Biochemist: The target is a type II toxin-antitoxin system VapC family toxin from an unclassified Sphingomonas.

Its sequence is: MFYLDASAAVAAIAQEVHSEAMWQWLDEHAVDPILCSGWTGTEVASALSIKVRTGAYSMEDRVVAWNNWRRLRDASLADIAVIPEHFETATRFLDRPDLGLRAGDALHIAIAESGGLRLVTFDTQMADAALQLGVPVEAL

The starting minibinder is: MKKDYKKYTAEELLDEIIKILFELLEAKKEGKDLDEKIEEYFKIKLNFLKKLIKNPELEYLIETFAEVYDSPEMKEIREELKKYLRR

Structural biologist: Every structure and outcome here comes from prediction, with nothing measured.

Biochemist: With that binder as the template, what do Leu49Trp and Lys54Leu do?

Structural biologist: The mutant ranks much lower. In the template's second helix, Leu49 rests against target Trp23, Arg71 and Leu72, while Lys54 forms a salt bridge with target Glu20. Tryptophan may crowd that site, and leucine cannot pair with a charge, but the mutant has no reliable pose to confirm either idea.

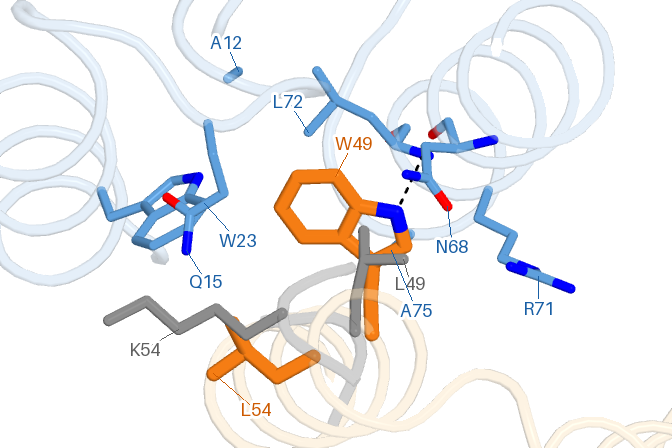
Leu49Trp and Lys54Leu near target Trp23, Arg71 and Leu72, with old side chains gray, new ones orange and target residues blue. These views use one predicted model apiece and draw its polar contacts as dashes; a bond that most other predictions lack is treated as absent in the text.

Biochemist: What about Leu49Arg with Leu85Tyr?

Structural biologist: It ranks far lower, and its placement is uncertain. Arginine brings a charge to the largely nonpolar patch around target Trp23 and Leu72, which is plausibly costly. However, binder Leu85, on the fourth helix against target Ser76, changes too.

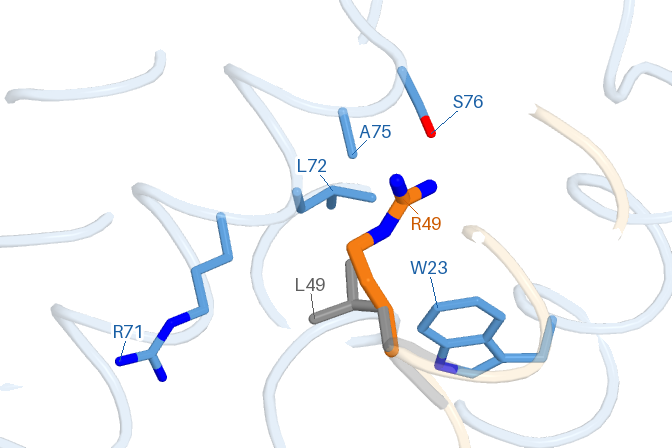
Leu49Arg overlaid on the template's pose, near target Trp23, Arg71 and Leu72.

Biochemist: And Lys43Trp with Leu85Met?

Structural biologist: This also ranks far below the template. Binder Lys43, in the second helix, lies against target Val31, where a rigid ring may fit less easily than a flexible chain. Methionine keeps position 85 nonpolar, but without a dependable pose I cannot separate the effects.

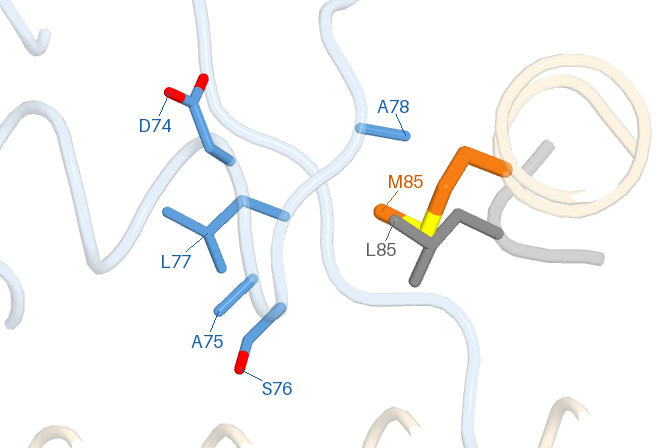
Leu85Met beside target Ala75, Ser76 and Leu77.

Biochemist: How do Phe42Trp and Lys54Leu fare?

Structural biologist: They rank much lower, with no settled binding position. The template's Phe42, also in the second helix, meets target Ala75, possibly too closely to allow a larger ring. Leucine again removes the charge that pairs with target Glu20.

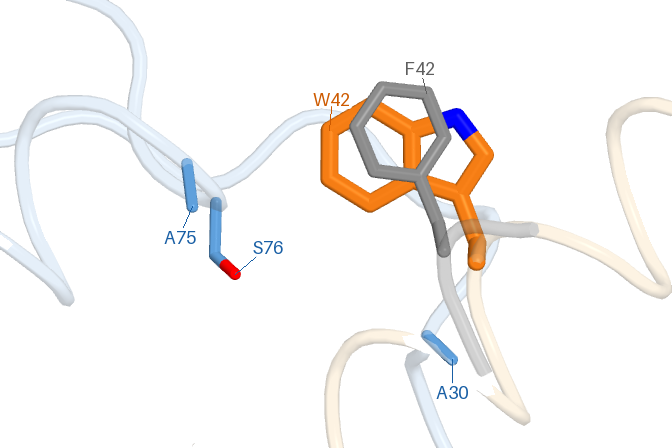
Phe42Trp with target Ala30, Ala75 and Ser76.

Biochemist: What happens with Leu46His and Lys50Met?

Structural biologist: The ranking falls steeply. Midway along the binder's second helix, Leu46 covers target Trp23, Leu26 and Ala30, and Lys50 leans on that same tryptophan. Polar histidine may suit this greasy surface poorly, though the new contacts cannot be assigned reliably.

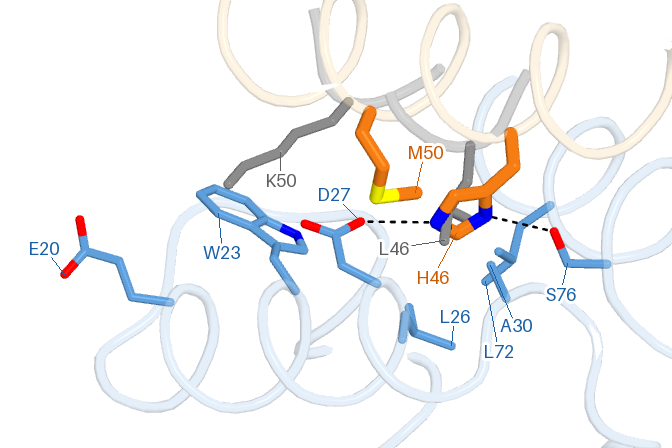
Leu46His and Lys50Met near target Glu20, Trp23 and Leu26.

Biochemist: And Leu46Tyr together with Leu85Phe?

Structural biologist: That mutant ranks lower and lacks a trustworthy pose. Both binder leucines become aromatic, and the rings may be awkward to accommodate against target Trp23 and Leu26 at one site and target Ser76 at the other.

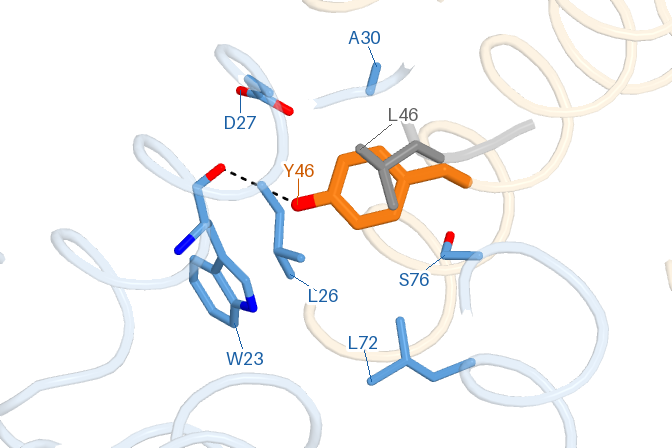
Leu46Tyr near target Trp23, Leu26 and Ala30.

Biochemist: What if Leu46Phe accompanies Leu85Phe?

Structural biologist: It ranks far lower than the template, again with an unresolved pose. It differs from the previous mutant only by the hydroxyl at binder position 46, so tyrosine is the less damaging ring in this background. Hydrophobicity alone seems insufficient there.

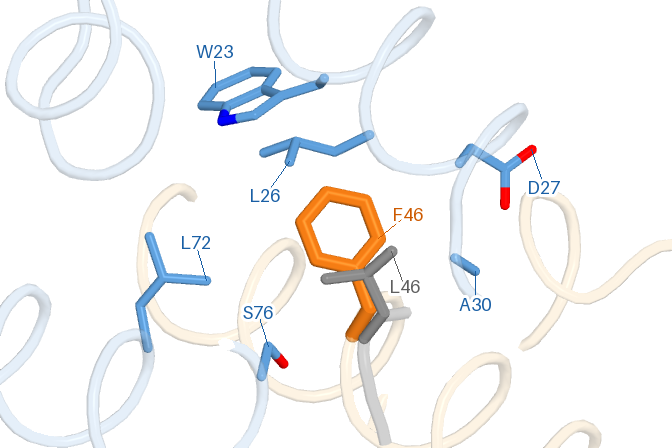
Leu46Phe near target Trp23, Leu26 and Ala30.

Biochemist: How about Leu46Val and Glu59Gln?

Structural biologist: The pair ranks lower. The shorter valine still reaches target Leu26 and Ala30 but loses Trp23. On the binder's third helix, glutamine trades Glu59's salt bridge with target Arg71 for hydrogen bonds to target Asn68 and Arg71. Either loss could matter, despite a new hydrogen bond from binder Asn47 to target Asp27.

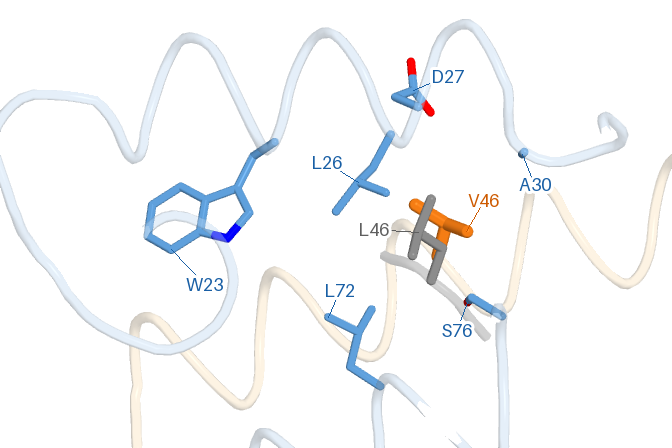
Leu46Val with target Trp23, Leu26, Asp27 and Ala30.

Biochemist: What do Lys45Met and Pro56Ala give?

Structural biologist: A much lower ranking, with no clear docking arrangement. In the template, second-helix Lys45 touches target Ala75, while Pro56 sits in a loop without lasting target contact. Losing proline might loosen that loop, but losing the lysine could equally be responsible.

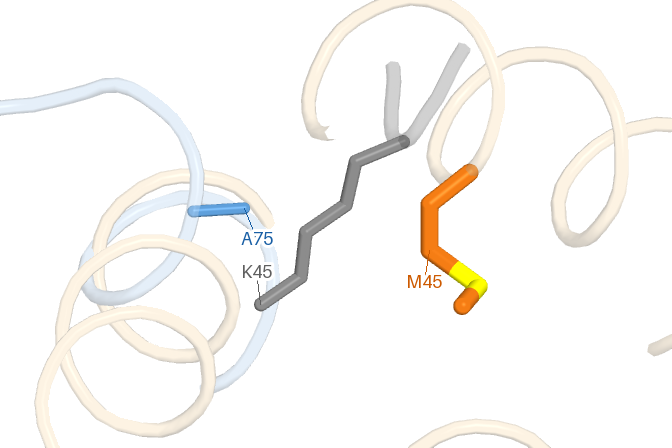
Lys45Met superimposed on the template's pose beside target Ala75.

Biochemist: And Ile53Leu with Tyr84Thr?

Structural biologist: This one ranks lower. Ile53, late in the binder's second helix, nestles against target Ile13, Trp23 and Asn68; leucine branches differently and misses Ile13. On the fourth helix, Tyr84 only grazes target Val31, and threonine grazes Val31 and Pro33. Binder Phe42 shifts from target Ala75 to Ala30 and Val31, and binder Lys45 gains a hydrogen bond to the Ala75 backbone. The salt bridges to target Asp27 and Glu20 disappear, which may add to the cost.

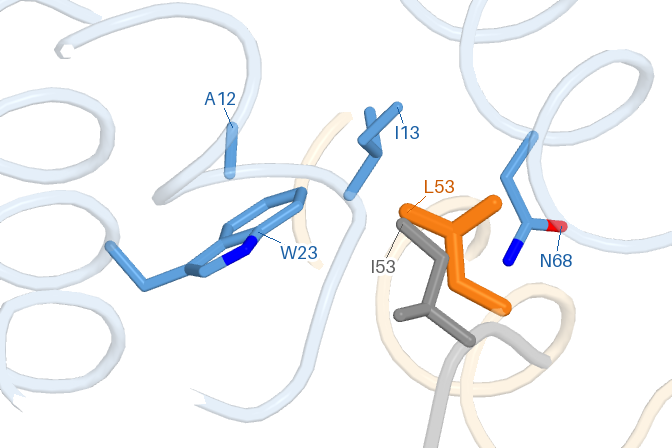
Ile53Leu among target Ala12, Ile13, Trp23 and Asn68.

Biochemist: Where do Lys6Leu and Lys54Arg land?

Structural biologist: Lower than the template. Lys6, in a binder loop, makes a salt bridge with target Asp27 that leucine cannot. Arginine preserves the charge facing target Glu20 but changes its geometry, and the pose is too uncertain to say whether that pairing survives.

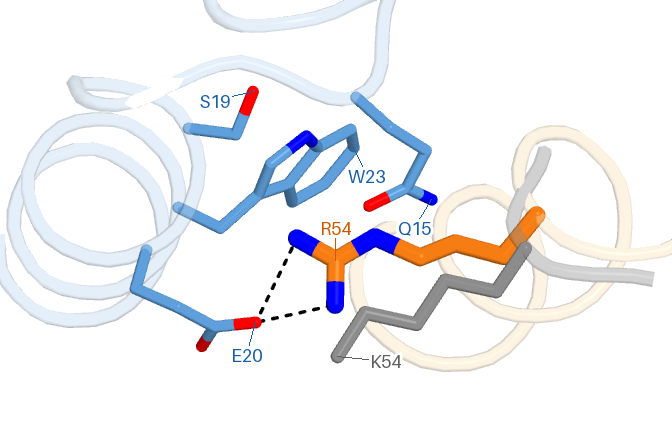
Lys54Arg near target Gln15, Glu20 and Trp23.

Biochemist: What about Lys43Arg and Leu85Tyr?

Structural biologist: They rank about level with the template, which stays unchanged. Arginine maintains contact with target Val31. Tyrosine lies against target Leu77 and Ala78 and hydrogen-bonds to the backbone from Ser76 to Ala78. Target Ala75 gains a backbone hydrogen bond from binder Lys45 but loses binder Phe42. Since Tyr85 is tolerated here, Leu49Arg looks the likelier problem in their earlier pairing.

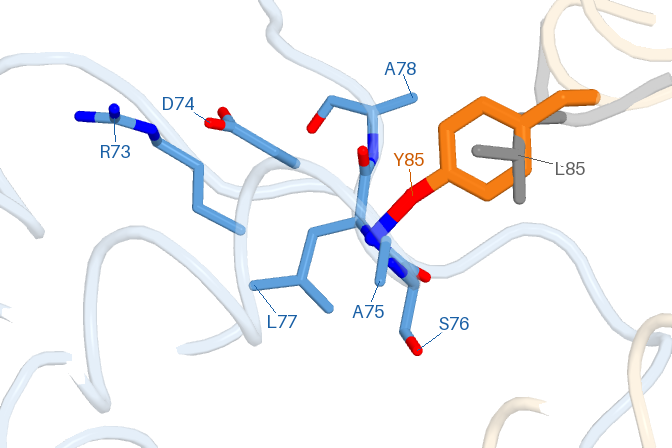
Leu85Tyr alongside target Ser76, Leu77 and Ala78.

Biochemist: And Leu46Asp with Leu85Val?

Structural biologist: The ranking is about the same, and neither replacement is kept. The binder adopts a different pose: Asp46 leaves the patch around target Trp23 and just brushes target Leu77, while Val85 meets target Leu72. This therefore does not show that the original nonpolar site accepts a charge.

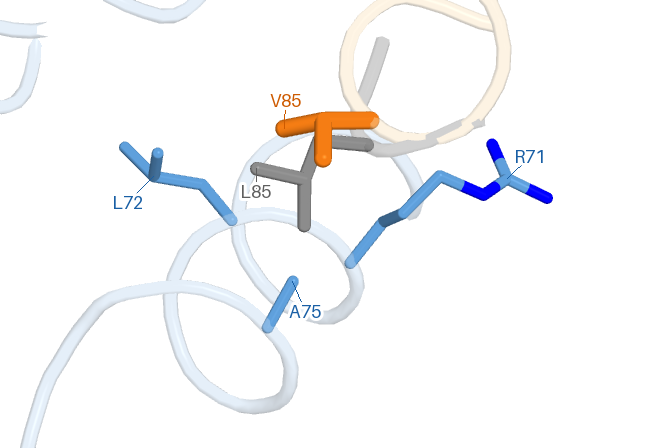
Leu85Val near target Arg71, Leu72 and Ala75, with the old binder overlaid on the new pose.

Biochemist: How do Leu46Ile and Tyr84Trp fare?

Structural biologist: This mutant ranks much higher and becomes the template. Ile46 sits against target Trp23 and Leu26, while Trp84, like the tyrosine, only skims target Val31. Binder Asn47 gains a hydrogen bond to target Asp27, but binder Lys6 loses its salt bridge, and binder Phe42 and Lys45 ease away from target Ala75. Isoleucine may seat the helix better, although these contacts neither explain so large a gain nor single out one replacement.

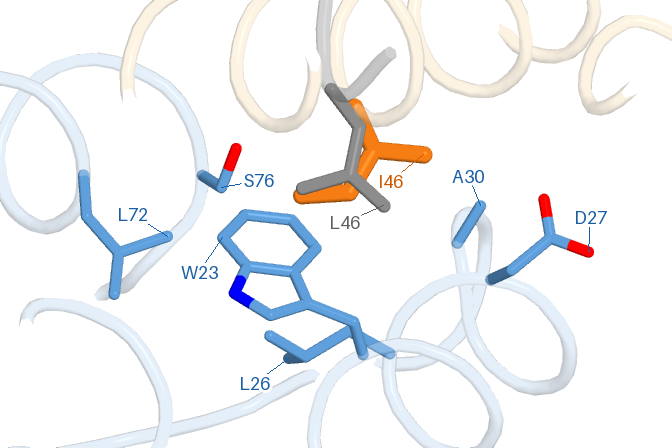
Leu46Ile with target Trp23, Leu26 and Asp27.

Biochemist: On that template, what do Glu39Phe and Lys54Ser do?

Structural biologist: They rank far lower, leaving the pose in doubt. Glu39, in the binder's second helix, rests on target Val31, while Lys54 only lightly touches target Gln15 and Trp23 in this template. The bulky ring or the removal of two charged side chains could be to blame.

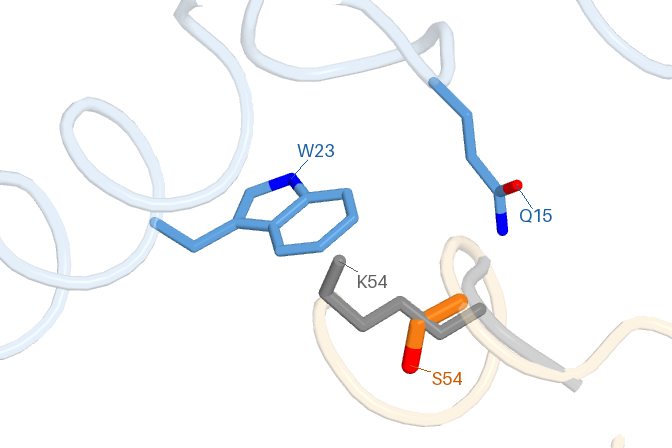
Lys54Ser near target Gln15 and Trp23.

Biochemist: What about Lys45Ile with Leu85Lys?

Structural biologist: It ranks higher, so both replacements join the template. Ile45 makes only glancing contact with target Ala75 and Ser76, much as lysine does with Ala75. Lys85 stays against target Ser76 and adds hydrogen bonds to the backbone of target Asp74 and Leu77. Its amine plausibly suits carbonyls exposed where the target helix ends, though its effect is not isolated. Binder Lys6 also recovers its salt bridge with target Asp27.

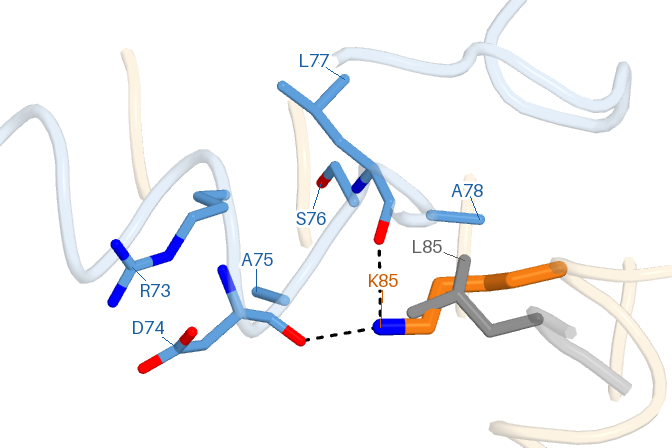
Leu85Lys beside target Asp74, Ser76 and Leu77.

Biochemist: And Glu39Asp with Ile53Met?

Structural biologist: That ranks far below the updated template. Aspartate still touches target Val31, and methionine still meets target Ile13, Trp23 and Asn68, so the contacts do not explain the drop. Aspartate's weaker helix preference or methionine's flexibility might contribute.

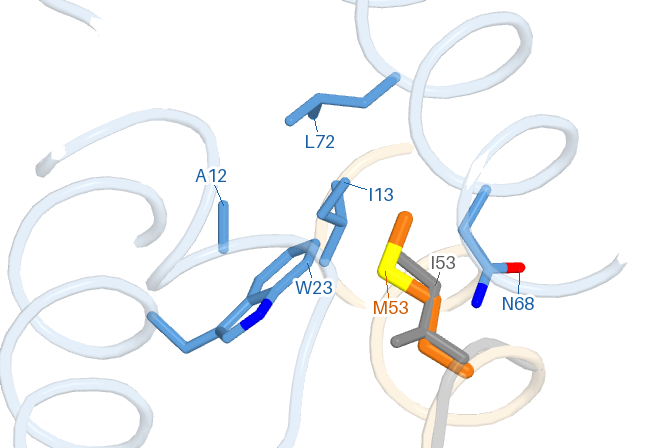
Ile53Met among target Ile13, Trp23 and Asn68.

Biochemist: What happens with Leu49Val and Glu59Arg?

Structural biologist: The mutant ranks much lower. Valine retains Leu49's contact with target Leu72, but Arg59 scarcely reaches target Arg71, and the salt bridge is gone. Facing one positive charge with another is a likely penalty, though the smaller valine may also matter.

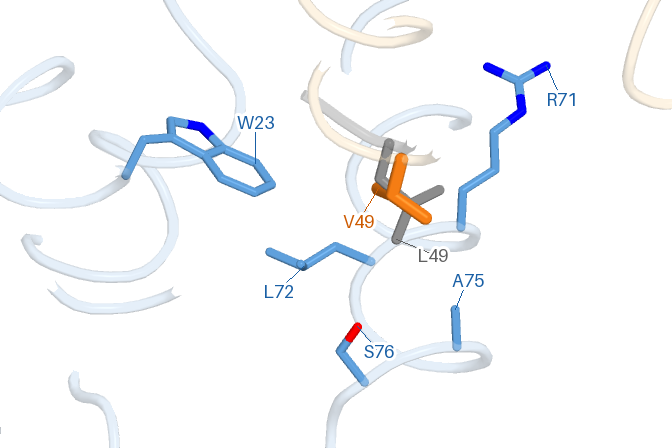
Leu49Val near target Trp23, Arg71 and Leu72.

Biochemist: Which design ranks highest overall?

Structural biologist: The one carrying Lys45Ile, Leu46Ile, Tyr84Trp and Leu85Lys. It ranks far higher than the start and has a confidently predicted interface.

Its sequence is: MKKDYKKYTAEELLDEIIKILFELLEAKKEGKDLDEKIEEYFKIIINFLKKLIKNPELEYLIETFAEVYDSPEMKEIREELKKWKRR

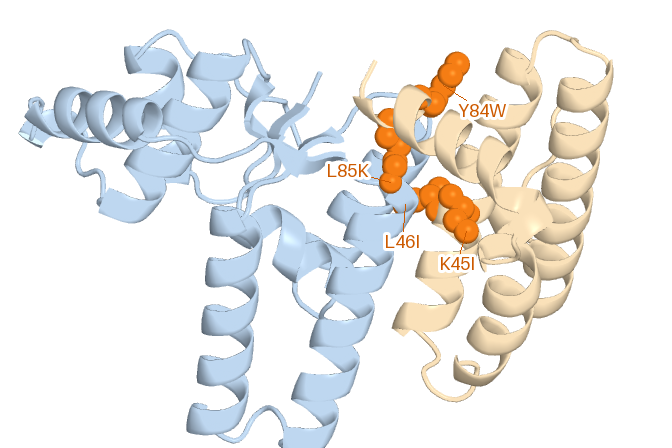
The final complex, with the target pale blue, the binder pale orange and side chains differing from the start as orange spheres.

Biochemist: So what does this target want from a binder?

Structural biologist: The predictions favor medium-sized aliphatic side chains along the binder's second helix: Ile46 against target Trp23, Leu26 and Ala30, Leu49 against target Leu72, and Ile53 against target Ile13, Trp23 and Asn68. Complementary charges surround this core, with binder Lys6 facing target Asp27, binder Lys50 and Lys54 facing target Glu20, and binder Glu59 facing target Arg71.

Binder Glu39 and Lys43 flank target Val31, and binder Asn47 hydrogen-bonds to target Asp27. Near its C-terminus, the favored design offers hydrogen-bond donors to the target's backbone: Trp84 and Arg87 reach target Val31, while Lys85 reaches target Asp74 and Leu77.

The predictions argue against aromatic rings or valine at binder position 46, replacing Leu49 or Ile53, and disturbing the salt-bridging residues. Because the replacements come in pairs, each of these preferences remains an inference.